# Reading a nanobody interface on ribosomal protein uS11

An aspartate near the end of a helix was the most distinctive residue of this site, offering a negative charge beside a run of small side chains. It belongs to uS11, a protein of the small ribosomal subunit, here from candidate phyla bacteria. The binder was a nanobody of 119 residues. Nothing was tested at the bench: all structures and all effects on binding are a model's predictions.

Target sequence: MAATKKAKKADKTKTKAKKRTVTTGVATIQSTFNNTIISITDPEGNVLGQGSPARVGYKGARRSTAFAATKAAIEVAERVIKKYGLKEVKVFVKGPGSGRNAAVKGLDSAGLRITMLADRTPIPHNGCRPRKAPRK

Starting nanobody: QVQLQESGGGLVQSGGSLRLSCAASRNILSFRRMGWYRQAPGNQRELVASISRAGITNYVDSVKGRFTISRDIAENTVYLQMNSLNPEDTAVYYCKGELSRGLLIYDYWGKGTQVTVSS

Backbone model:
Amino acid sequence: MAATKKAKKADKTKTKAKKRTVTTGVATIQSTFNNTIISITDPEGNVLGQGSPARVGYKGARRSTAFAATKAAIEVAERVIKKYGLKEVKVFVKGPGSGRNAAVKGLDSAGLRITMLADRTPIPHNGCRPRKAPRK
Amino acid sequence: QVQLQESGGGLVQSGGSLRLSCAASRNILSFRRMGWYRQAPGNQRELVASISRAGITNYVDSVKGRFTISRDIAENTVYLQMNSLNPEDTAVYYCKGELSRGLLIYDYWGKGTQVTVSS
Repeated sequence: MAATKKAKKADKTKTKAKKRTVTTGVATIQSTFNNTIISITDPEGNVLGQGSPARVGYKGARRSTAFAATKAAIEVAERVIKKYGLKEVKVFVKGPGSGRNAAVKGLDSAGLRITMLADRTPIPHNGCRPRKAPRK
Repeated sequence: QVQLQESGGGLVQSGGSLRLSCAASRNILSFRRMGWYRQAPGNQRELVASISRAGITNYVDSVKGRFTISRDIAENTVYLQMNSLNPEDTAVYYCKGELSRGLLIYDYWGKGTQVTVSS
């Protein structure tokens, strides 16, 4: 009786810890006068990567430039494309700085498809009725 | 007005190599992404390799390690070096360029070049 010698060791679940491929995500670009931060998440809000001018070597006032924002966007996009296979993002921009359009262009130049672009800059309620004091 | 012209296809024996070229009629950095696609008879056209404006490359799994996409910006040309070819690589290979306008992406295709790998 030439029985099989395999007993139980299953082969699949090689514990491929790698998460599933993430093809659609959300990019949030926070732009200020001093800096531009790009965060890329999956649809559930889990962070896949974050980019900034400092991360790509910019210091001081140069961190507020459009060029620095573009480089930061390309750098984070490359990381999430390579690691997760990200193909497209919905983009939310917020804040006044000049880097927001530059960061969007960086994501496009890295090869991500931008399926939506929306501005979530806060509307200043205090302009007419403030109050936003922590009292309530 | 956008023209893409492929060249370098032909007949090659299994295990052989070919280098495809895609000459563009405009600055290749004006495209957000360029790539090579292939279509065998009876199949849908599939991505083989791409390179973004920023230089980020992607490959379909079946060609990783065998094919390399590259470009020469001064010559406005994108290349596909194909090594260790096998009969399953037989297809018409097309060059594609993608231009963005707002949220829309426009695709431009070359006419294709035949690659035939004999066993």

Numbering runs sequentially along each chain and follows no antibody scheme. On the target, that aspartate, D108, lay in a helix with S109 and A110, followed by a loop from G111 to T115 and a strand carrying M116. A second helical stretch supplied I74, E78, I81 and K82. The nanobody's CDR2 faced the helices, while CDR1 and CDR3 reached D108 and the loop.

Each design made one edit to the reference, meaning the best sequence so far, and was compared with it. Edited positions always belong to the binder.

## 1. A54S

The first edit added a hydroxyl to A54 in CDR2. This alanine rested against target I74 and S109 and shared a backbone-to-backbone hydrogen bond with S109. Predicted affinity was far lower, and the starting sequence remained the reference. The model could not place the variant with confidence, so its contacts are unknown. A snug, partly nonpolar spot may have left the hydroxyl without room or a partner.

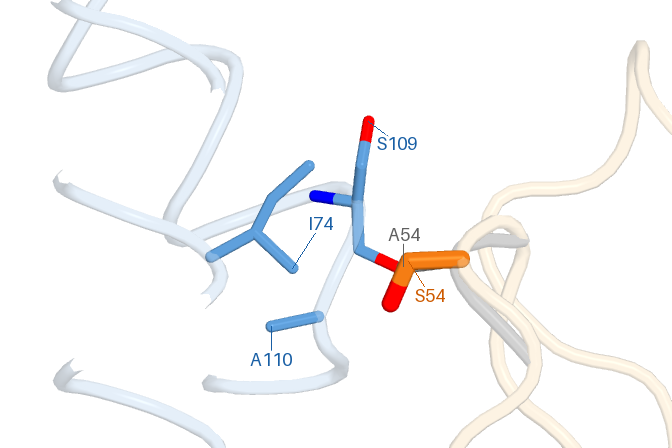
A54S overlaid on the reference pose near target I74, S109 and A110, with the old side chain gray, the new one orange and target residues blue. Only one of the repeated predictions is pictured each time, with dashes for its possible hydrogen bonds; some don't hold up in repeat predictions, and the text doesn't count them.

## 2. R32L

R32 in CDR1 became leucine. The arginine lay against target D108 and G111, formed a salt bridge with D108, and hydrogen-bonded to the backbone of G111 and L112. The result was a large predicted loss, and the edit was dropped. No reliable pose emerged. Leucine is shorter and has neither a charge nor side-chain hydrogen-bond donors, which probably left it ill suited to this polar patch.

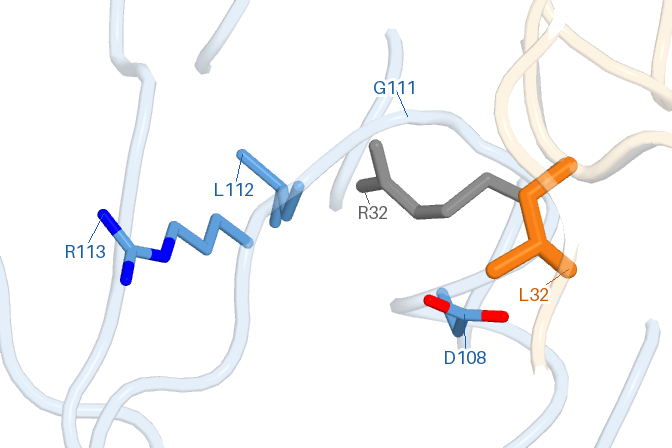
R32L superimposed on the reference pose, with target D108, G111, L112 and R113.

## 3. S52A

This edit removed the hydroxyl of S52 in CDR2, which touched target A110 and hydrogen-bonded to the backbone of S109 and A110. The modelled interface improved, and S52A entered the reference. A52 kept the contact with A110 without those hydrogen bonds. Burying a hydroxyl costs it its bonds to water, so a plain methyl may have been the better bargain here.

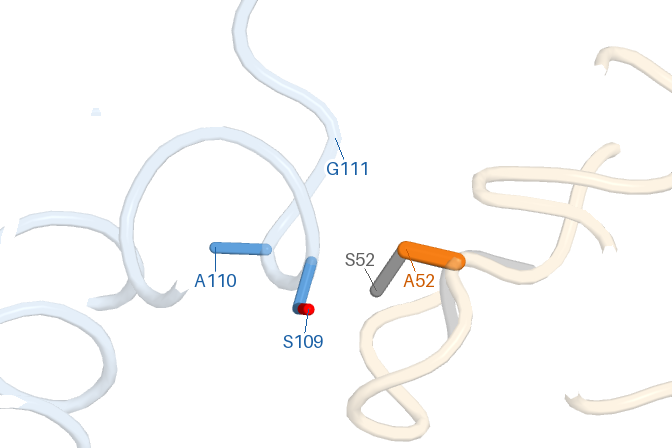
S52A beside target S109, A110 and G111.

## 4. L103Q

In CDR3, L103, which leaned on target I114, was replaced by glutamine. Predicted affinity fell sharply, leaving the reference unchanged. The variant's placement was too uncertain to read contacts from. Glutamine is roughly as large as leucine but ends in a polar amide, suggesting that nonpolar character mattered next to I114.

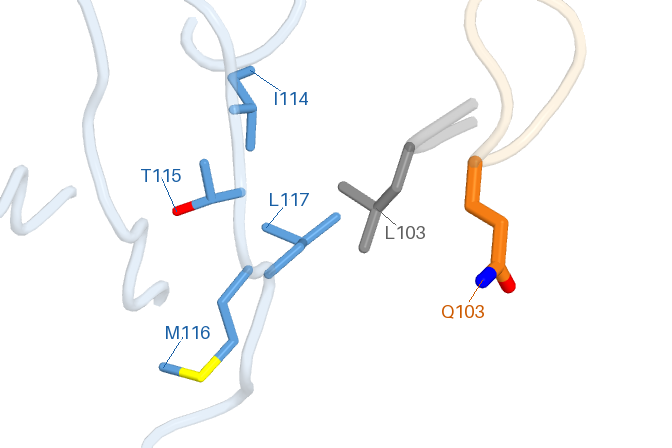
L103Q set on the reference pose, with target I114, T115, M116 and L117.

## 5. I105T

I105 in CDR3 lay against target R113 and was changed to the smaller, more polar threonine. This brought a predicted gain, and the reference now carried S52A/I105T. T105 only grazed R113. Meanwhile, binder R32 gained contacts with target L112 and R113 and gave up its hydrogen bonds to the backbone of G111 and L112. The smaller side chain may have let R32 settle differently, though the contacts alone do not explain the gain.

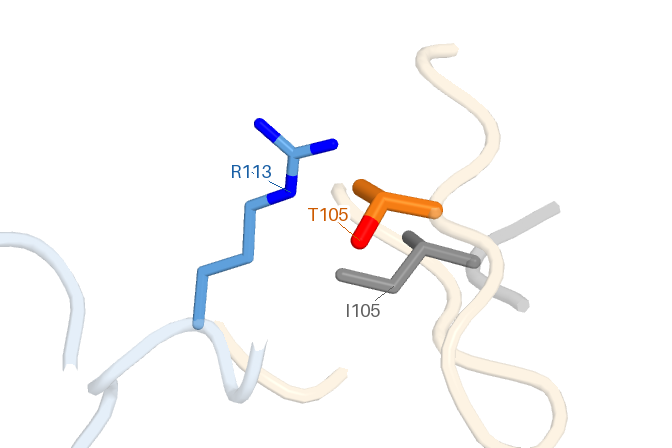
I105T next to target R113.

## 6. T57P

Proline replaced T57 in CDR2, whose backbone formed a hydrogen bond with target K82. The modelled interface deteriorated badly, and threonine was kept. P57 made no lasting contact with the target, although binder R32 recovered its hydrogen bond to the G111 backbone. Proline restricts backbone geometry and lacks an amide hydrogen, so it may have disturbed the shape that presented this part of CDR2 to K82.

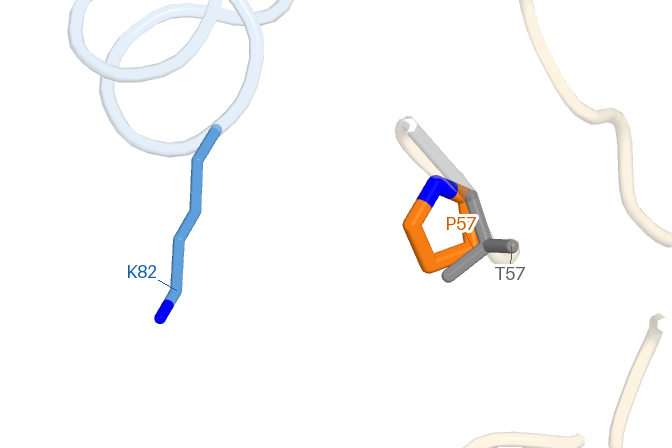
T57P and target K82.

## 7. I56D

I56 in CDR2, nestled against target E78 and A110, became aspartate. A large predicted loss followed, and the edit was discarded. The model settled on no trustworthy arrangement. Aspartate would remove nonpolar surface from A110 and bring a negative charge toward E78, and either change could account for the result.

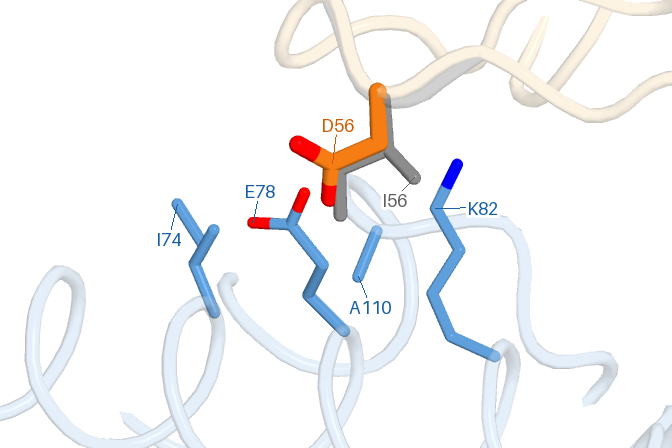
I56D overlaid on the reference pose among target I74, E78, K82 and A110.

## 8. A54Y

Here tyrosine took the place of A54, the CDR2 residue touching target I74 and S109 and bonded to the S109 backbone. Predicted affinity was much lower, so alanine stayed. No dependable pose was found. With both serine and tyrosine faring poorly, the simplest inference is that there was little space beyond a methyl group where the two backbones met.

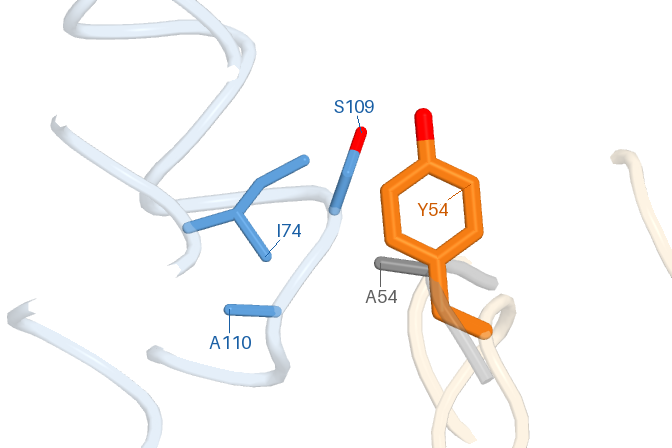
A54Y with target I74, S109 and A110.

## 9. L103S

L103 of CDR3, which in the current reference touched target M116 as well as I114, was shortened to serine. The modelled interface deteriorated severely, and the reference stood. The complex could not be modelled with confidence. Serine is small and, like glutamine, polar, so it probably could not cover these two hydrophobic side chains as leucine did.

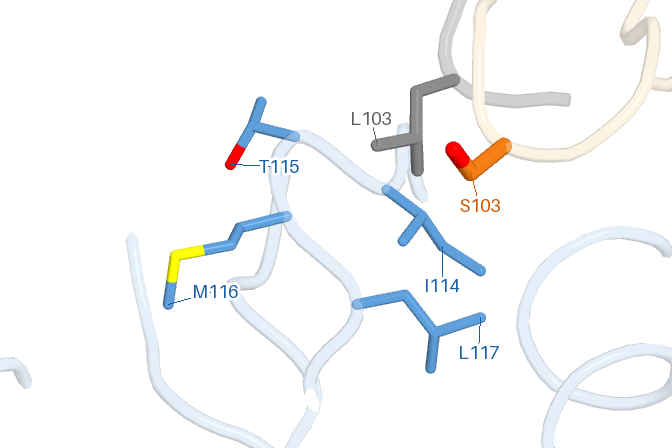
L103S near target I114, T115, M116 and L117.

## 10. R53D

This edit reversed the charge of R53 in CDR2. The arginine formed a salt bridge with target D108 and lay along S109, hydrogen-bonding to it both backbone to backbone and through a further link. The predicted loss was large, and R53 was retained. The variant had no well-defined position on the target. Aspartate could in principle keep the backbone bond, but it would likely turn attraction to D108 into repulsion.

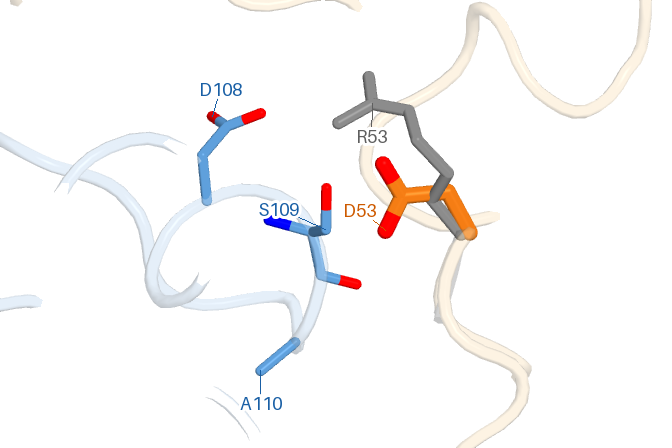
R53D superimposed on the reference pose, with target D108, S109 and A110.

## 11. R32N

Asparagine was substituted for R32 of CDR1, which by now stretched across target D108, G111, L112 and R113. Predicted affinity dropped far below that of the reference, which was kept. The binding pose was left unresolved. Asparagine can donate hydrogen bonds, unlike leucine, so polarity alone appeared insufficient. Both replacements lacked arginine's reach and positive charge.

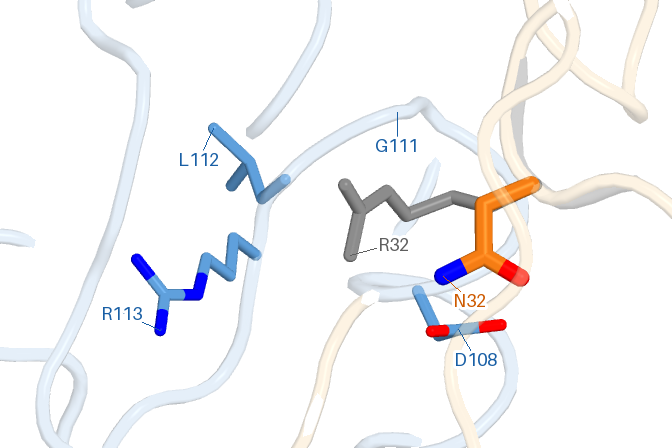
R32N set on the reference pose beside target D108, G111, L112 and R113.

## 12. L103R

Arginine was tried in CDR3 in place of L103, the partner of target I114 and M116. This design showed a heavy predicted loss and was set aside. Again the model gave no credible pose. Polar replacements of small, similar and greater size had now all fared poorly, which points to hydrophobicity as the property that mattered.

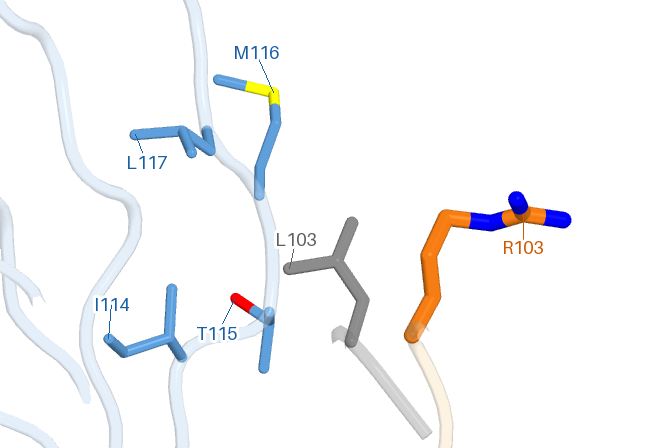
L103R overlaid on the reference pose, with target I114, T115, M116 and L117.

## 13. S100D

S100 in CDR3, which hydrogen-bonded to target D108, became aspartate. The modelled interface deteriorated greatly, so serine remained. No new contacts could be assigned with confidence. A serine hydroxyl can donate a hydrogen bond to a carboxylate, whereas a second carboxylate would normally repel it. This echoed R53D, the other edit that directed an acid at D108.

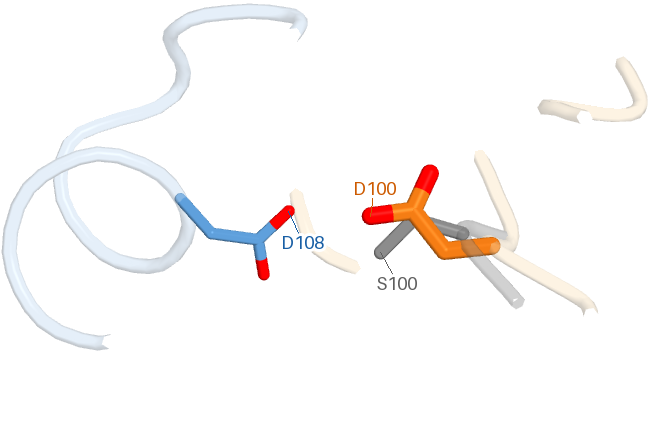
S100D superimposed on the reference pose next to target D108.

## 14. A54S

The A54S edit returned, this time on the S52A/I105T background, where A54 still met target I74 and S109 and kept its backbone bond to S109. Predicted affinity was once more far lower, and the edit was not adopted. The pose was again uncertain. Removing the nearby hydroxyl at binder position 52 had apparently not made room for one at 54.

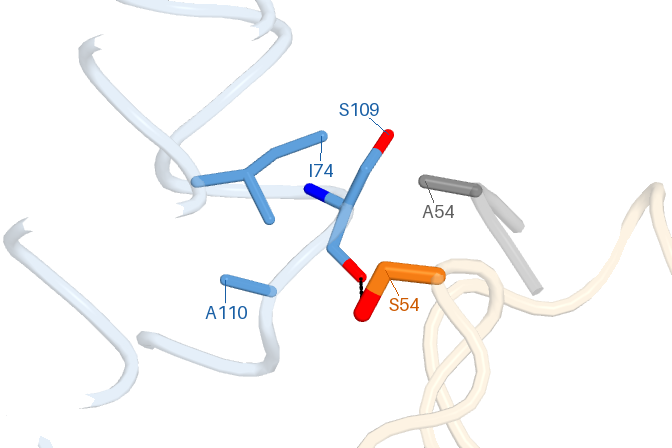
A54S beside target I74, S109 and A110.

## 15. N58Q

N58 in CDR2, which only brushed target I81 and K82, was lengthened to glutamine. Predicted affinity was higher, and the reference became S52A/I105T/N58Q. Q58 settled against I81. The extra methylene probably gave it enough reach to turn a marginal contact into a steady one while keeping a polar tip.

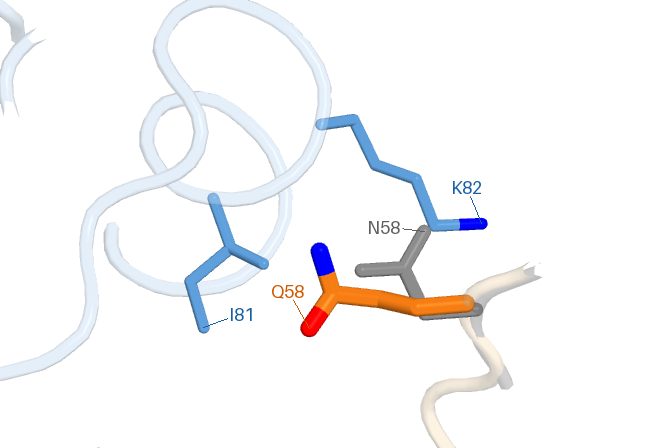
N58Q with target I81 and K82.

## 16. R32S

Serine replaced R32 in CDR1. In this reference the arginine touched target D108, G111 and R113 and formed a salt bridge with D108. The outcome was a steep predicted loss, and the reference did not change. The model could not dock the variant convincingly. Like leucine and asparagine, serine is shorter and uncharged, so these designs could not separate the value of length from that of charge.

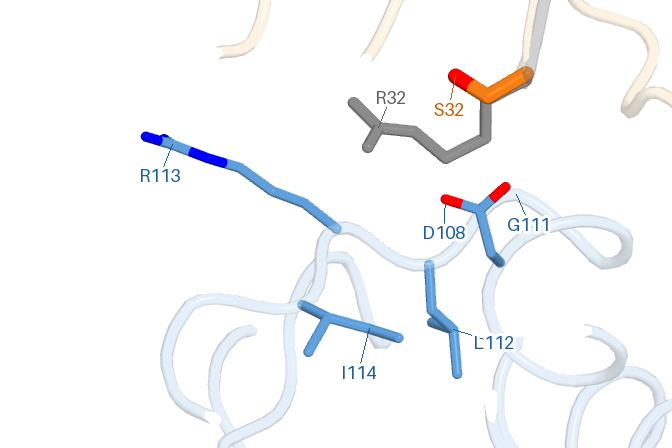
R32S set on the reference pose near target D108, G111, L112, R113 and I114.

## 17. I56E

I56 in CDR2, still in contact with target E78 and A110, was changed to glutamate. The modelled interface deteriorated markedly, and isoleucine was kept. No secure pose was obtained. Glutamate's extra length over aspartate brought no rescue, consistent with an acid being unwelcome beside E78, with a need for nonpolar bulk, or with both.

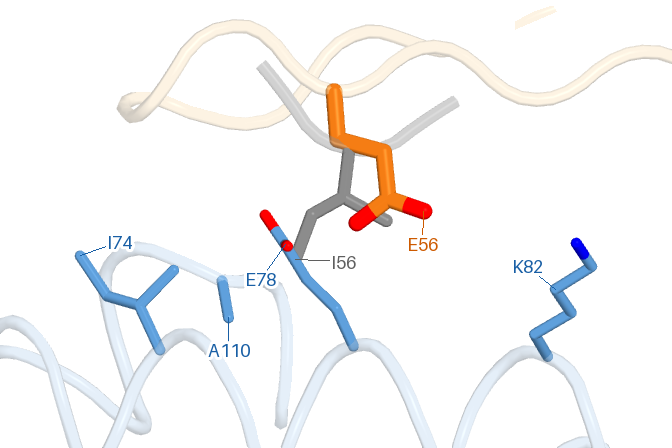
I56E overlaid on the reference pose among target I74, E78, K82 and A110.

## The best design

The best design overall was design 15, carrying S52A/N58Q/I105T. Its predicted affinity was far higher than that of the starting nanobody, and its interface was modelled with confidence.

Final sequence: QVQLQESGGGLVQSGGSLRLSCAASRNILSFRRMGWYRQAPGNQRELVASIARAGITQYVDSVKGRFTISRDIAENTVYLQMNSLNPEDTAVYYCKGELSRGLLTYDYWGKGTQVTVSS

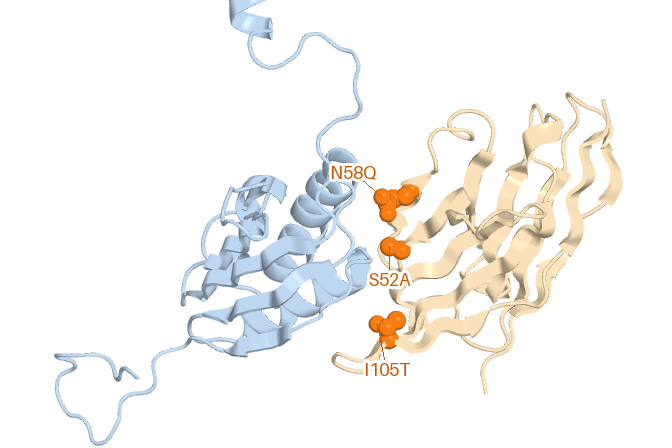
The whole final complex, with the target pale blue, the binder pale orange and the side chains that differ from the start as orange spheres.

## What this target wants from a binder

Around target D108, the predictions favored positive charges and hydrogen-bond donors. Binder R32 and R53 both formed salt bridges with it, and S100 added a hydrogen bond. Shorter, neutral residues at 32 and aspartate at 53 or 100 all gave large predicted losses.

Along the target helices, they favored a close CDR2 fit: alanine at binder position 52 against A110, alanine at 54 against I74 and S109, and nonpolar isoleucine at 56 against E78 and A110. T57 supplied a backbone bond to K82, and glutamine at 58 reached I81. Toward the target's loop and strand, hydrophobic leucine was preferred at 103 to cover I114 and M116, while threonine outperformed isoleucine at 105 despite making little contact.

The predictions thus favored small, chemically modest refinements around a preserved core. They argued against enlarging position 54, placing proline at 57, putting a polar or charged side chain at 103, and directing acids at target D108 or E78.